# Editing a nanobody against an actinomycete DUF4440 protein

The surface this nanobody covered was a helical face near the N-terminus of a DUF4440 domain-containing protein from Actinomycetes, plus the strands beside it. All structures and binding effects here were inferred by computation, not observed.

Target: MTTNLESDQAAVSAVPGQIVAAWAEQDGDAFARTFTPDGTMILPGVYRKGQDEIRTYMTAAFAGTLAHTRVTGAPIDLRFLTPDCALVITKGGVLAPGETEVPAERAIRATWVVVRRDDGWRLAAYQNSPVTEP

Starting nanobody: QVQLQESGGGLVQAGGSLRLSCAASGNTANILIMGWYRQAPGKEREFVASIWGEVVTLYADSVKGRFTISRDNAKNTVYLQMNSLKPEDTAVYYCAVLAFDPRRPGSYTRYWGQGTQVTVSS

Folding the sequences together gives this model.
């Protein structure tokens, strides 16, 4: 079956939006469901594998250090590595309560590996890095 | 709902240029992708170009290198610069936007403009 690249681009672009929405709701379950069952999340000092570990980590974070925060990410690149695997690059970061822009010292770039599954495109791997050197 | 207003179509000689504009209004907060499609007489509507954010572009093979899509997110406006136009570019050009519904994962809605005629004479 021939894939429709235009519709695949649309579906892939929605995945970061789902993460932003889950974060805005401080919803660790919704956040984790964006990932594949064996998906991985890498943040500075953090590695979690699978939806259960990701949900547990994010639920605790939303109750603590990430409470009342939001996250942003503007796309800067999209490449389809295969018809079923896309690589998205974003720039953004975490907004503290009341912030409208991410301060330069906290800006991140992120790689999103998004894969086609029977139930839609899902996040197989997420990893970010600070824009500025530590 | 999102409303789309296209402008910039017209008649041009082969080898010439046109710039199309499309402004989005209404409930624009969740617009992800803006783009252009075209439909020539007797043919199906076909994809021309899209832009996600302000920099991530996709083009149909038939227009690569000749057309450039751009977007001003502050104005919710997408542009299509069409250079080196050929008679086969003659069509009605439609603006389209894709808006995401964050409450329903995987759900998005496509909105269409009314179209603007582009005619390229030999």

Numbering is sequential along each chain, not by an antibody scheme. Edits always refer to the binder, and each candidate was built on the running best, initially the starting nanobody.

## 1. W52H, V56F, P102Y

In CDR2, W52 lay against target S13, P16, P75, L78 and V88, and V56 against target P75 through L78. P102 in CDR3 had no stable contact. As long as these edits were included, the binder was predicted to fall far behind the running best. No reliable pose emerged. Histidine may have underfilled tryptophan's hydrophobic patch, or phenylalanine crowded the strand.

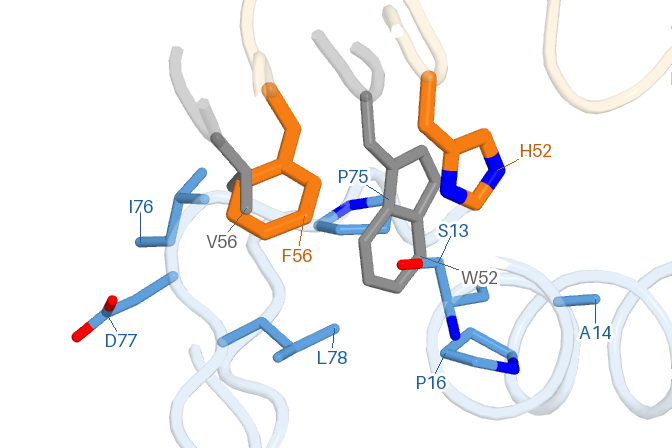
W52H and V56F near target S13, P16 and P75 through L78, with old side chains gray, new ones orange and target residues blue. Dashes in these pictures mark polar contacts in a single prediction; the discussion ignores those that don't recur across predictions.

## 2. I33Y, P105N

I33 in CDR1 rested on target Q9, A10 and S13, while CDR3's P105 had no consistent partner. Introduce both edits and what you got was a steep decline in predicted binding. The pose was uncertain, but tyrosine may have been too bulky against the helix.

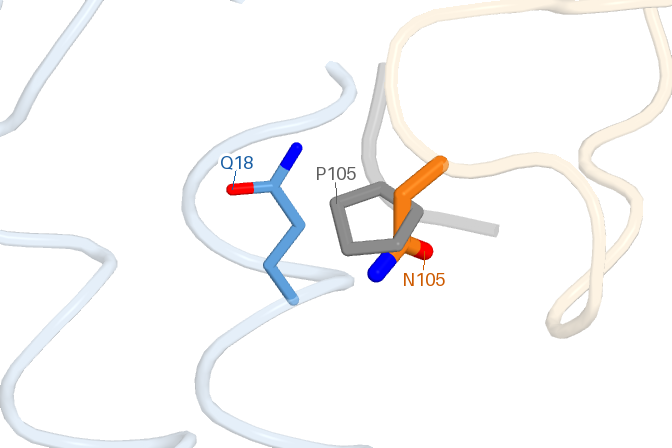
P105N near target Q18, overlaid on the earlier design's pose.

## 3. I33F, L58I, P102H

Alongside helix-facing I33 and non-contacting P102, this candidate changed CDR2's L58, which touched target L5 and Q9. Consider this trio, which worsened modelled binding sharply. With no trustworthy pose, both the ring at 33 and the altered branching at 58 remained suspects.

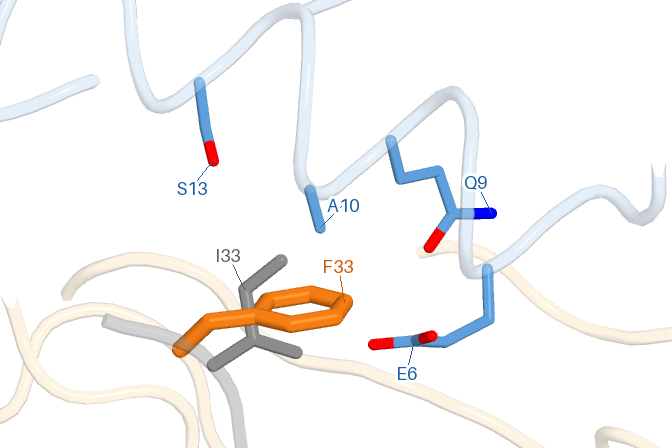
I33F beside target E6, Q9, A10 and S13.

## 4. V56K, L98V, P102V

V56 covered the target strand, CDR3's L98 touched target A10, and P102 had no regular contact. Modelling suggested that, upon these edits, the binder lost much of its affinity. It found no convincing placement, perhaps because a long, charged lysine replaced valine's compact packing.

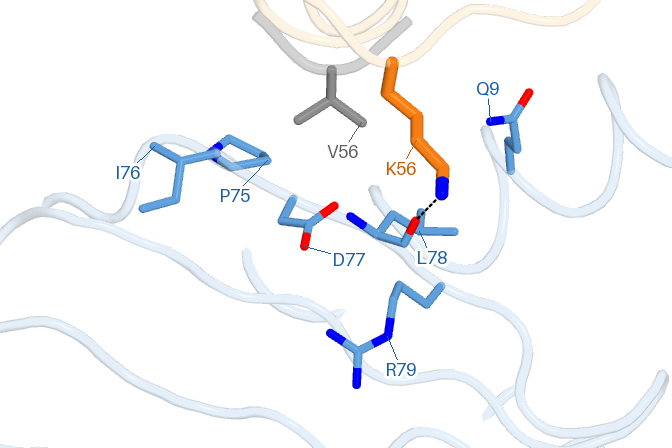
V56K near target Q9 and P75 through R79.

## 5. G53S, L58I

G53 in CDR2 only grazed target P75, and L58 met target L5 and Q9. With this pair included, the binder was expected to underperform the running best badly. The pose was unresolved. Serine may have strained a turn suited to glycine, though L58I could also have been responsible.

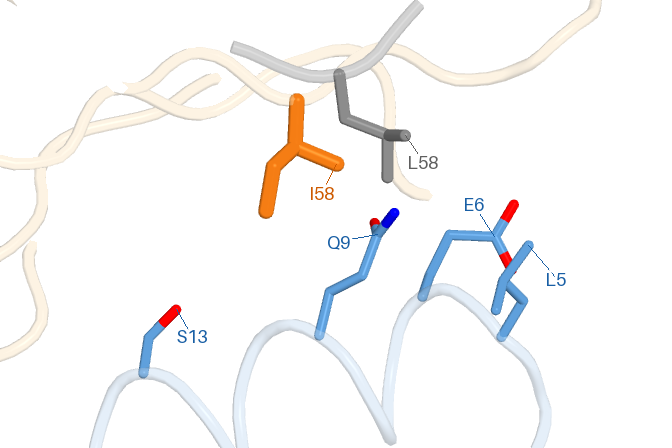
L58I beside target L5, E6, Q9 and S13.

## 6. I33L, V56S, L58R

I33 and L58 packed against the target helix, and V56 against the strand. Making these edits brought a large drop in predicted binding, with no dependable pose. Reshaping one hydrophobic contact while making the others polar or charged probably disrupted the fit.

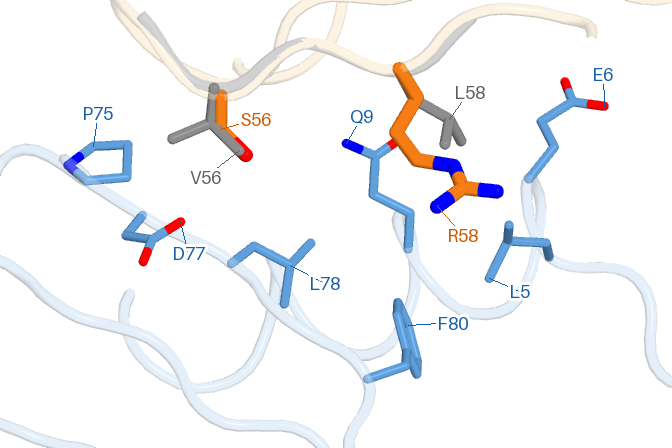
V56S and L58R near target L5, Q9, D77 and L78, overlaid on the earlier design's pose.

## 7. I33S

This candidate changed only I33, the residue on target Q9, A10 and S13. Here was an edit that greatly weakened computed binding on its own. No clear pose remained, and serine was probably too small and polar to replace isoleucine's packing.

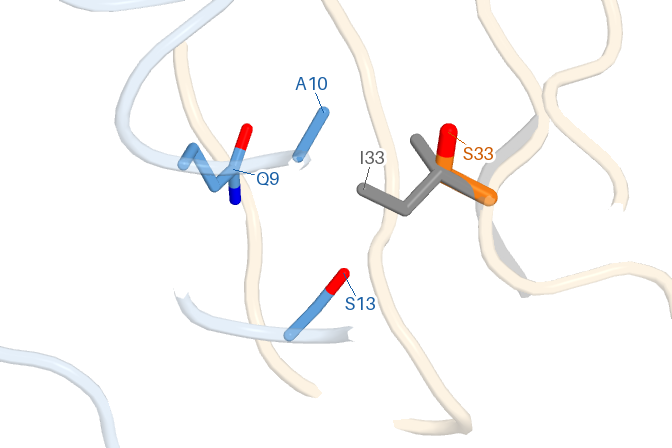
I33S near target Q9, A10 and S13, overlaid on the earlier design's pose.

## 8. L58V, F100N

L58 contacted target L5 and Q9, while F100 in CDR3 lay over target G17 and Q18. Modelling suggested that the edited binder lost affinity. Its pose was doubtful, though both shorter side chains may have struggled to reach the helix.

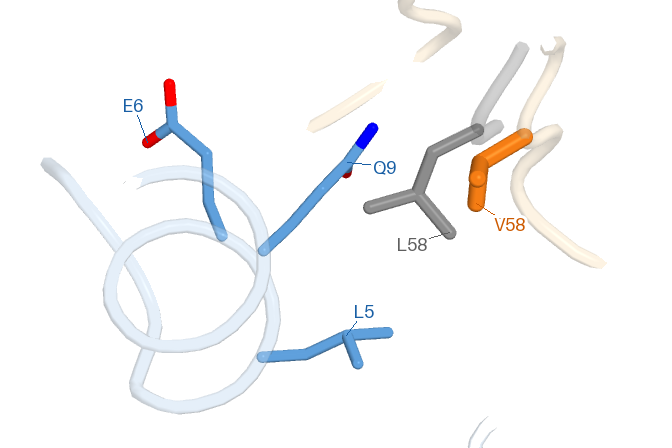
L58V beside target L5, E6 and Q9.

## 9. V55N, F100M

V55 in CDR2 leaned on target I76, and F100 on target G17 and Q18. With both edits in place, the binder was predicted to track the running best closely. N55 only brushed target P75 and I76, while M100 kept the G17 contact. Neither original side chain seemed essential, but the starting design stayed the running best.

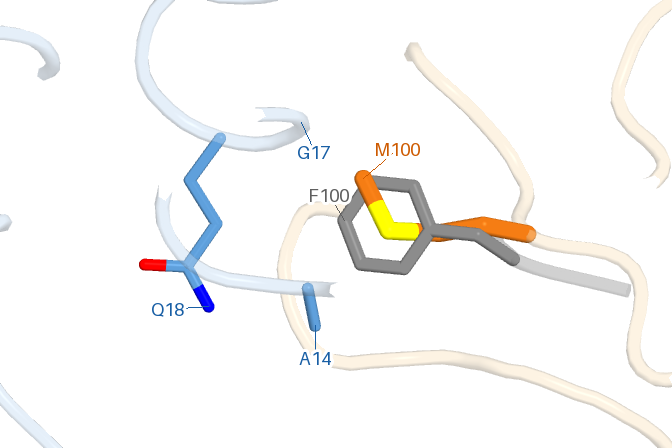
F100M near target A14, G17 and Q18.

## 10. F100Q

The ring of F100 covered target G17 and Q18. Swap in glutamine and what you got was a large improvement in predicted binding. Q100 still packed on G17 and hydrogen-bonded to the backbone of target A14, while binder P105 gained contact with target A21. Glutamine probably offered both the reach and the polar tip this site suited. F100Q was carried forward.

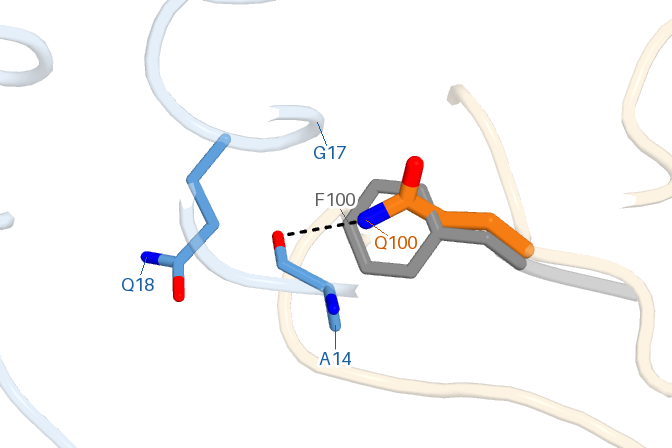
F100Q near target A14, G17 and Q18.

## 11. L58N

In the running best, L58 touched target L5, E6 and Q9. Consider asparagine here, which made modelled binding much worse. N58 packed against and hydrogen-bonded to Q9 but let go of L5 and E6. Binder S50 also lost its hydrogen bond to Q9, and binder I33 its packing on Q9 and A10. The new bond apparently could not repay the disturbance around it.

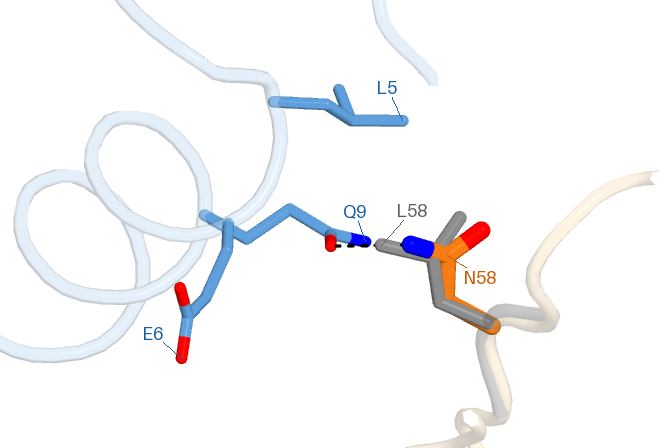
L58N beside target L5, E6 and Q9.

## 12. L32N, R103Y, Y108Q

L32 in CDR1 sat against target S13. In CDR3, R103 had no lasting contact and Y108 lay on target A10 and A11. Modelling indicated that, upon these edits, the binder gained affinity. N32 and Q108 both hydrogen-bonded to target S13, Q108 packed on target A14, and Y103 stayed unengaged. Amides plausibly suited the serine hydroxyl, although no edit was tested alone. All three joined the running best.

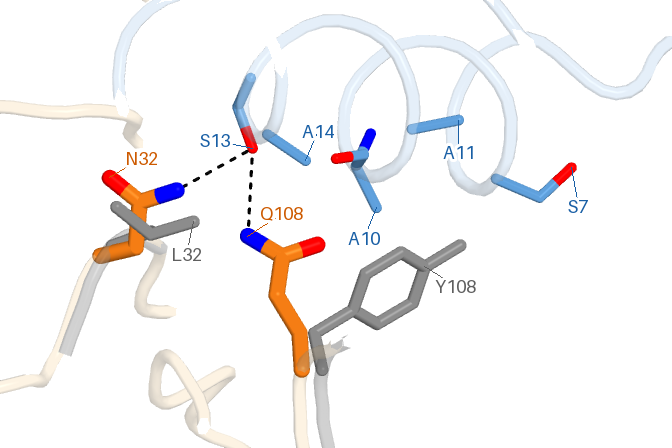
Y108Q and L32N near target A10, A11, S13 and A14.

## 13. L98I, P105A

L98 rested on target A10, and P105 on target A21. As long as both edits were included, the binder was predicted to outbind the running best. I98 barely reached A10, and A105 only skimmed target Q18 and A21. However, binder Y103 now packed on target A24 and hydrogen-bonded to target R70. Removing proline may have let CDR3 settle differently, though L98I could have contributed. Both edits were kept.

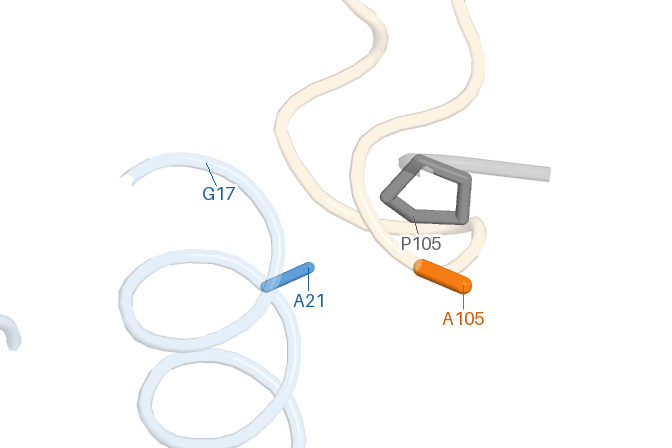
P105A near target G17 and A21.

## 14. G53L, Q100K

G53 just skirted target P75, and Q100 bonded to the backbone of target A14. Introducing this pair produced a severe decline in expected binding, with no credible pose. Leucine may have crowded CDR2, or lysine may have been a poor substitute for the neutral amide.

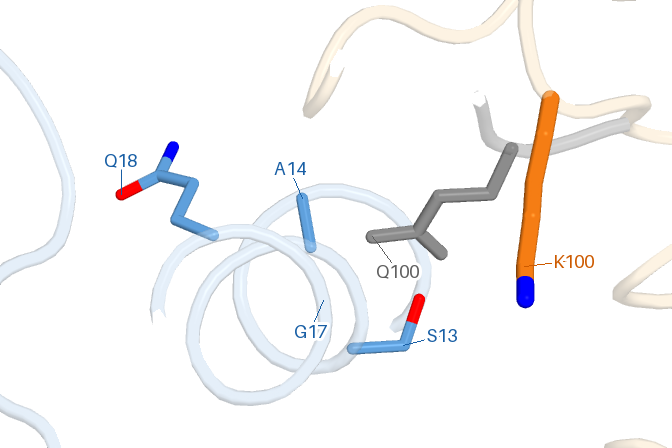
Q100K near target S13, A14, G17 and Q18.

## 15. I33R, Y103R, Q108V

I33 packed on target Q9 and A10. Y103 lay against target A24, E25 and R70, hydrogen-bonding to R70, while Q108 bonded to target S13 and the A10 backbone. This combination weakened computed binding drastically and left the pose undetermined. Valine could not make glutamine's side-chain bonds, and the arginines may have crowded the helix or repelled R70.

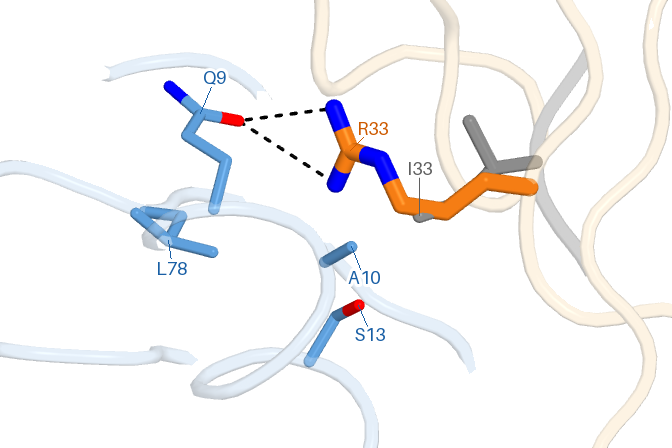
I33R near target Q9, A10, S13 and L78.

## What this target wants

Candidate 13 was the overall best, predicted to bind far better than the start, with a confidently modelled interface. It carried L32N, L98I, F100Q, R103Y, P105A and Y108Q.

Final nanobody: QVQLQESGGGLVQAGGSLRLSCAASGNTANINIMGWYRQAPGKEREFVASIWGEVVTLYADSVKGRFTISRDNAKNTVYLQMNSLKPEDTAVYYCAVIAQDPYRAGSQTRYWGQGTQVTVSS

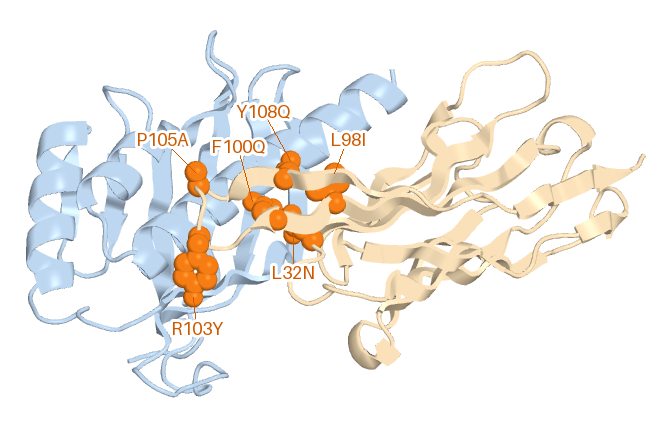
The final complex, with the target pale blue, the binder pale orange and side chains differing from the start as orange spheres.

The predictions favored keeping hydrophobic binder residues I33 and L58 against the early helix, with W52 bridging helix and strands and V56 on the strand. Around them, binder Y37, F47 and R110 held target E6, R110 through a salt bridge, and binder S50 bonded to target Q9. Those four were never edited.

Farther along the helix, the models preferred neutral amides: most clearly binder Q100 at the target A14 backbone, and probably N32 and Q108 at target S13. Binder Y103 extended the interface to target A24, E25 and R70 once I98 and A105 were present.

The predictions argued against small or polar replacements at binder positions 33 and 58, where single edits were costly. Every candidate altering 52, 53 or 56 also fared poorly, though always with other edits present. A new hydrogen bond looked worthwhile only when the neighbouring packing survived.